Side-chain substitutions in a minibinder against a Streptomyces protein

The target is a pyridoxamine 5'-phosphate oxidase family protein from Streptomyces.

Target sequence: MPSGDQLQDERLAFELLGRTDYGRVATSMRALPFLAAARHVVVDGRILLRMHKGYGYHEACIGSVVAYGADNLSAETARTGQWTVQFVGLCEAIEPTTAELELFGPGPHYVDGELYDPVYMRIEPQLATVHTLYGGRQRQLQRTF

Starting binder sequence: NKNGLTHKEQLEIFKKLVLIEAMAKIGQLQAKKELSKESAQKIKEALDKVIDAVMKAIEIVRE

Every structure and every effect on binding described here is a computed estimate, plausible but not measured.

The first variant carries A22→H in the binder's first helix, where the alanine lightly brushes target A67 and Q86. It looks like a far worse binder than the starting design in the prediction. The histidine variant has no reliable placement on the target, so its contacts cannot be read. Probably the helix lies too close to the target's strands here to admit a ring. The starting sequence remains the working design.

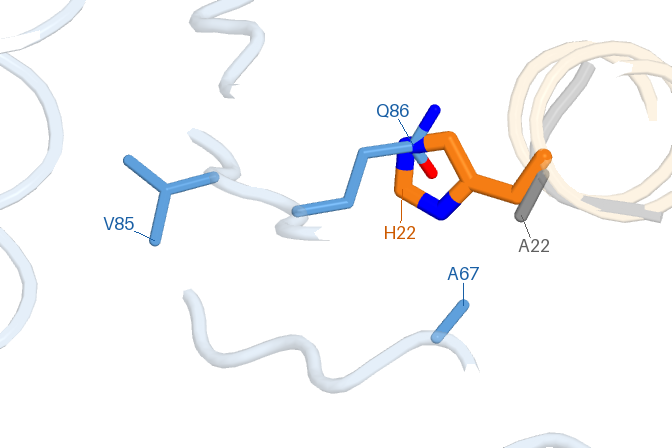
Binder A22→H overlaid on the earlier pose near target A67, V85 and Q86, with the old side chain gray, the new one orange and target residues blue. These views use one predicted model apiece and draw its polar contacts as dashes; the discussion ignores those that don't recur across predictions.

Farther along that helix, K33→R replaces a lysine that only grazes target L90. Computed against the working design, the outcome is positive for binding. The arginine rests against L90, although binder V18 loses its contact with target H131. The broad, flat guanidinium group may cover the leucine better than the slender end of a lysine does. R33 is carried forward.

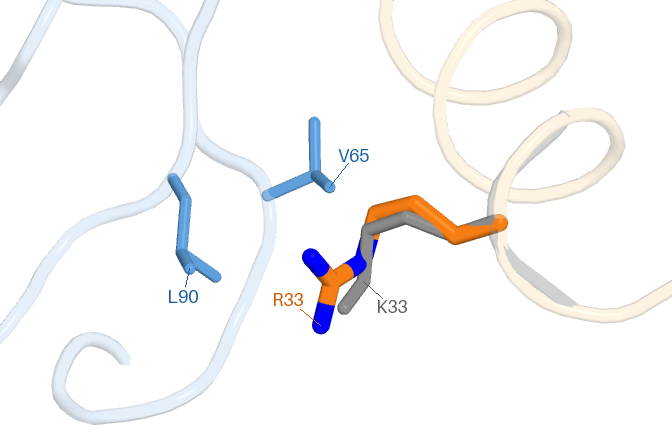
Binder K33→R beside target V65 and L90.

Binder M23, also in the first helix, lies against target T27, S28 and P33. Introduce M23→F and what you get is a predicted improvement in binding. The phenylalanine keeps T27 and P33 and trades S28 for target A26, while binder L19 gains contact with target L35. A rigid aromatic ring likely fits this largely nonpolar patch better than a flexible methionine. F23 joins the working design.

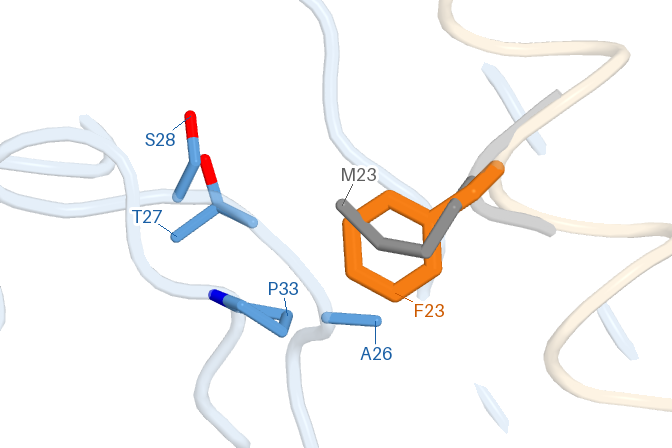
Binder M23→F with target A26, T27, S28 and P33.

In the second helix, I58→S changes an isoleucine that just reaches target H131. The modelled variant looks like a worse binder than the working design. The serine hydrogen-bonds to target Q138, and binder K25 to target Q142. However, binder V18 and E21 lose their packing against target T84 and H131, respectively, and binder R62 loses its bond to the backbone of target T132. The new polar contacts apparently do not repay these losses, and I58 stays.

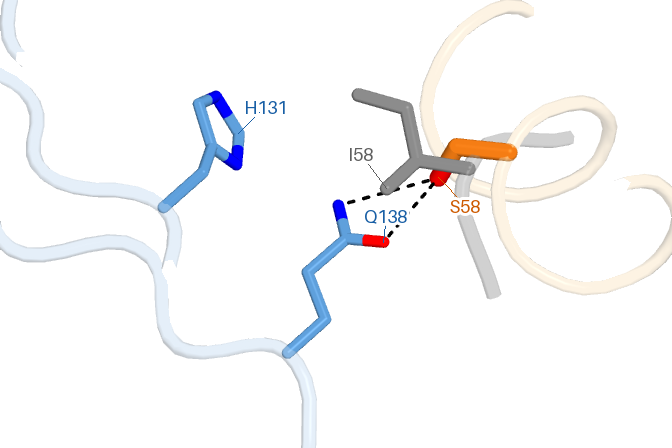
Binder I58→S near target H131 and Q138.

The substitution K32→I alters a first-helix lysine that has no lasting contact with the target. Against the working design, the computed outcome is flat for binding. The isoleucine finds no steady partner either, which suggests that added hydrophobicity does little without a surface to cover. K32 is retained.

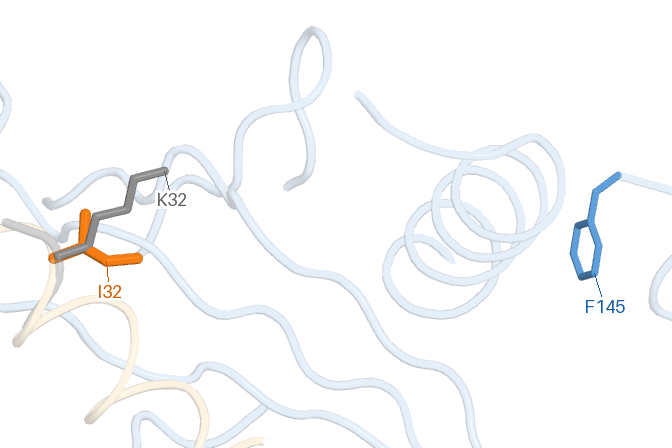
Binder K32→I shown with target F145.

Binder K25, in the first helix, leans on target L127 and hydrogen-bonds to target T129. Introduce K25→Y and you get no real shift in predicted binding. The tyrosine contacts target V88, L127 and Q140, and bonds to Q140 instead of T129. The new interactions may simply balance the old, and the working design keeps K25.

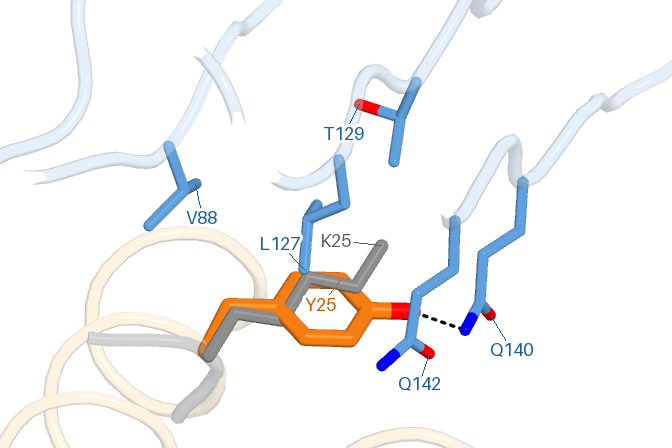
Binder K25→Y among target V88, L127, T129, Q140 and Q142.

With A22→V, a branched side chain replaces the alanine that sits lightly against target A67, Q86 and V88. This variant is predicted to be a far worse binder than the working design, and no dependable bound arrangement emerges. Valine is less favorable in a helix, but since histidine fares badly too, lack of room is the simpler inference. A22 stays.

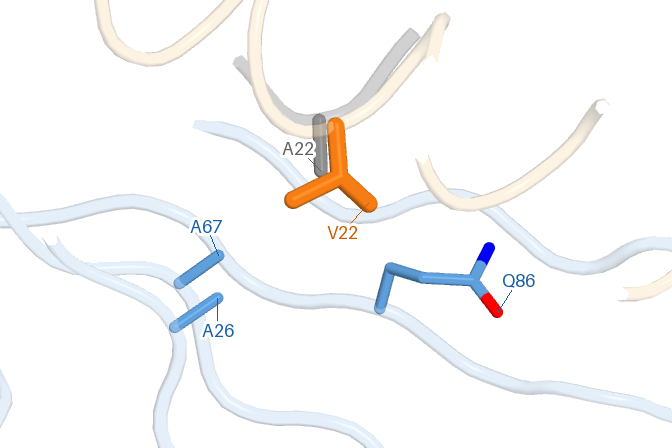
Binder A22→V near target A26, A67 and Q86.

The V18→M substitution lengthens a first-helix side chain that nestles against target T84 and H131. Computed against the working design, the outcome is strongly negative for binding. The methionine keeps both partners and adds target Q86, including a hydrogen bond from its own backbone. Meanwhile binder E21 loses its bond to Q86 and its packing on H131. The longer residue seems to gain its contacts at a neighbor's expense, and V18 is kept.

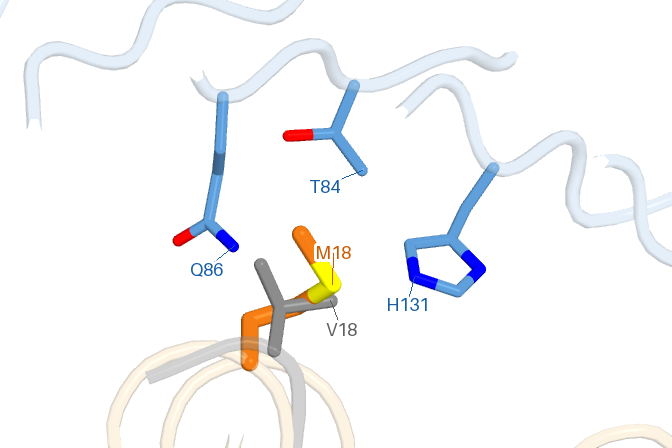
Binder V18→M with target T84, Q86 and H131.

Early in the first helix, binder Q10 both touches and hydrogen-bonds to target Y134. Make the Q10→R substitution and modelled binding stays about where it was. The arginine only skims Y134, so the glutamine's bond probably contributes little. The working design continues with Q10.

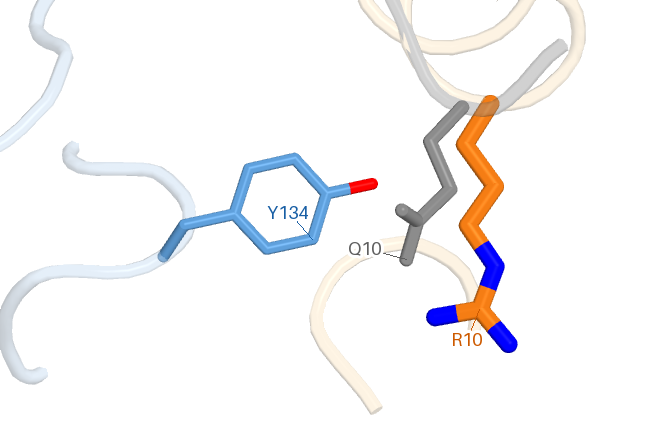
Binder Q10→R beside target Y134.

The L19→K variant changes the first-helix leucine that meets target L35. In the prediction it looks like a much poorer binder than the working design, and it cannot be placed on the target with confidence. A likely reason is that a charged amine is costly to bury where two leucines had shielded each other from water. L19 remains.

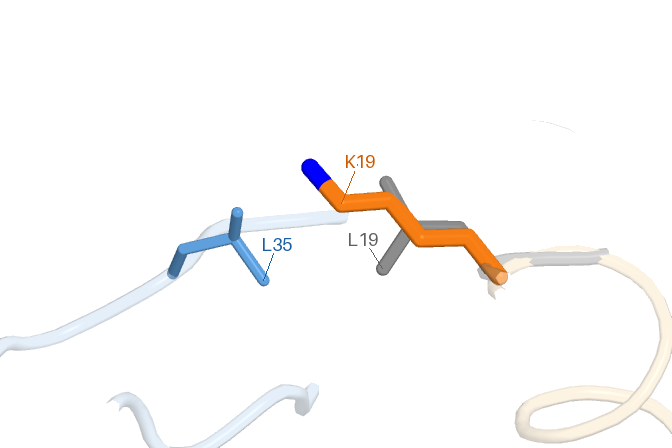
Binder L19→K overlaid on the earlier pose beside target L35.

Next, K25→T shortens the lysine that contacts target L127 and bonds to target T129. Compared with the working design, the computed effect on binding is neutral. The threonine lies against target V88 and L127 without the hydrogen bond, so modest nonpolar contact may be enough here. The substitution is not carried forward.

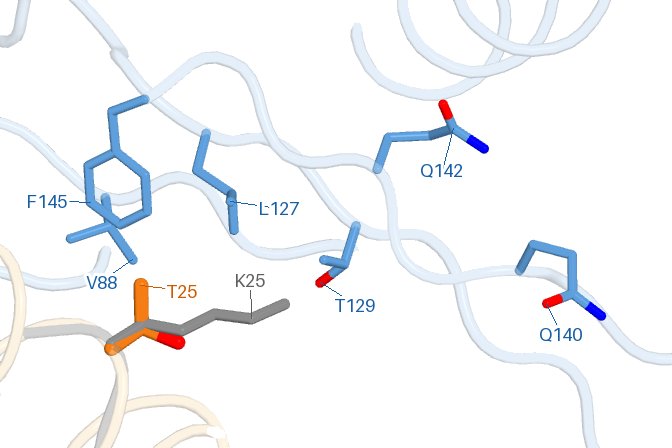
Binder K25→T with target V88, L127, T129, Q140, Q142 and F145.

Binder F23 covers target A26, T27 and P33. Introduce F23→L and what you get is a steep decline in predicted binding. The leucine reaches only P33. Methionine and phenylalanine both extend to T27, which suggests that this position needs reach and shape as well as hydrophobicity. F23 is kept.

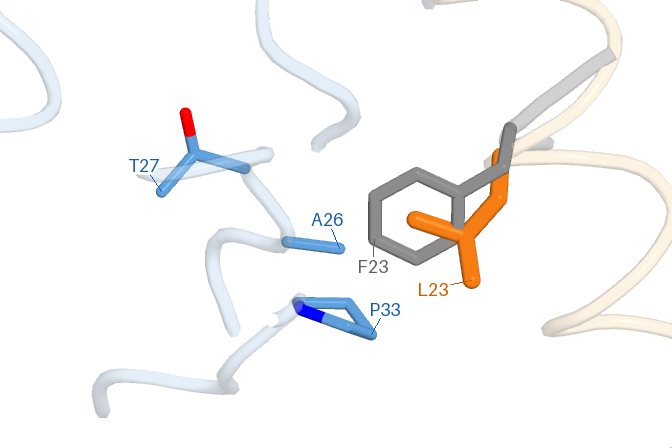
Binder F23→L against target A26, T27 and P33.

In the second helix, E59→N replaces a glutamate that rests on target Q138. As modelled, the variant looks like neither a better nor a worse binder than the working design. The asparagine makes no persistent target contact, implying that the glutamate's charge and packing matter little. E59 stays in place.

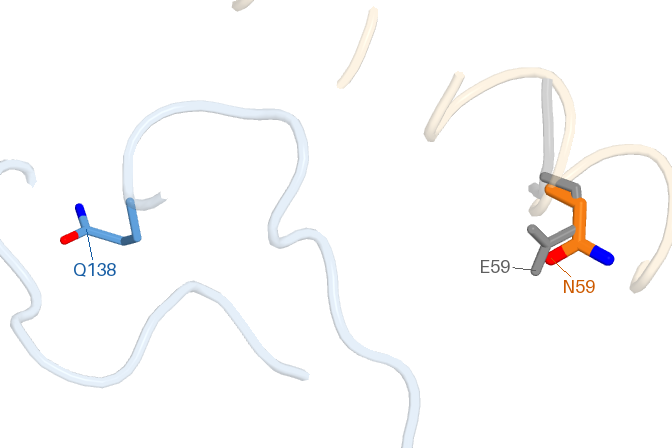
Binder E59→N near target Q138.

The K25→Q substitution puts a neutral amide in place of the lysine that meets target L127 and T129. Computed against the working design, the outcome is level for binding. The glutamine touches target V88 and L127 and hydrogen-bonds to target Q86, while binder I58 settles against target H131. Every residue tried at position 25 keeps the L127 contact, which may explain the tolerance. K25 is again retained.

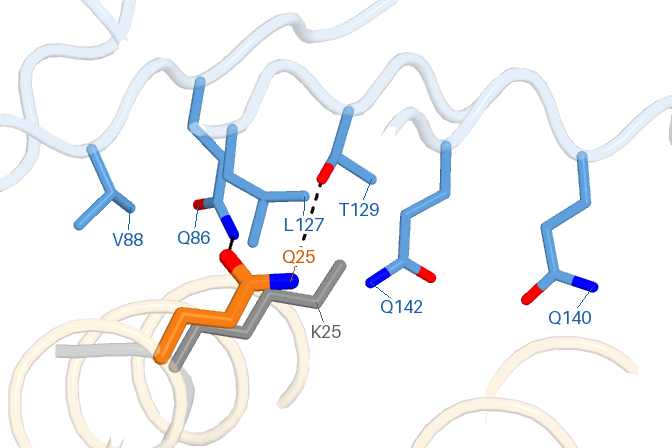
Binder K25→Q among target Q86, V88, L127, T129, Q140 and Q142.

Near the end of the second helix, binder R62 hydrogen-bonds to the backbone and side chain of target T132 and lies along target Q138. Introduce R62→F and you get a gain in predicted binding. The phenylalanine gives up those bonds and sits against target L133 and Q138. Elsewhere, binder H7 and K25 form hydrogen bonds to target Q82 and Q142, and binder I58 meets Q138. Binder L11, F14 and V18 lose contact with target L73, L133 and T84, respectively. Covering L133 with a ring may be worth more than polar bonds that compete with water, though the wider rearrangement could also contribute. F62 enters the working design.

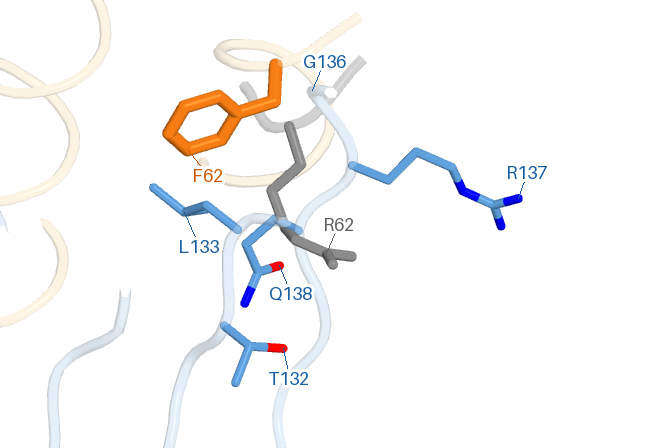
Binder R62→F with target T132, L133, G136, R137 and Q138.

The F62→D variant puts a short acidic side chain where the ring meets target L133 and Q138. It is predicted to bind far worse than the working design, with no trustworthy position on the target. Aspartate probably lacks the reach and packing surface that both phenylalanine and arginine offer, and it would bring a carboxylate close to a leucine. F62 stays.

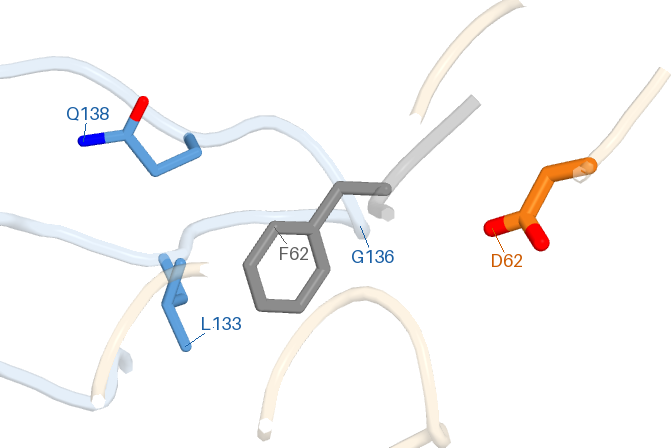
Binder F62→D overlaid on the earlier pose near target L133, G136 and Q138.

The best design overall carries M23→F/K33→R/R62→F. It is predicted to bind far better than the starting design, and its interface is modelled with confidence.

Final binder sequence: NKNGLTHKEQLEIFKKLVLIEAFAKIGQLQAKRELSKESAQKIKEALDKVIDAVMKAIEIVFE

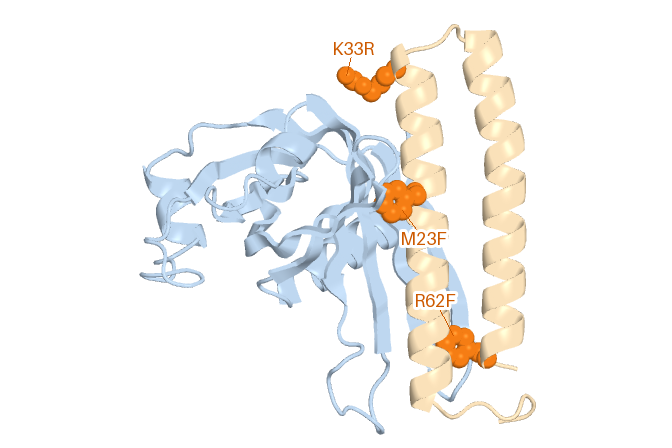
The whole final complex, with the target pale blue, the binder pale orange and the side chains that differ from the start as orange spheres.

The predictions favor a binder whose first helix lies close along the target's strands, with side chains sized to each spot. They prefer an aromatic ring at binder position 23 over target A26, T27 and P33, leucine at 19 against target L35, and arginine at 33 against target L90. On the second helix, they favor phenylalanine at 62 beside target L133 and Q138, and nonpolar isoleucine over serine at 58. Alanine at 22 and valine at 18 do better than the larger residues tried, the valine perhaps because it leaves binder E21 free to hydrogen-bond to target Q86. Binder F14, I26, L29 and M55 supply further nonpolar packing, though no variant tests them.

Binder positions 10, 25, 32 and 59 accept the substitutions tried with little change in predicted binding. What the predictions advise against is extra bulk at 18 or 22, lysine's charge at 19, a side chain that falls short of the patch at 23, and a small polar or acidic residue at 58 or 62. A new hydrogen bond is not enough to recommend a substitution, so weigh it against the contacts lost elsewhere.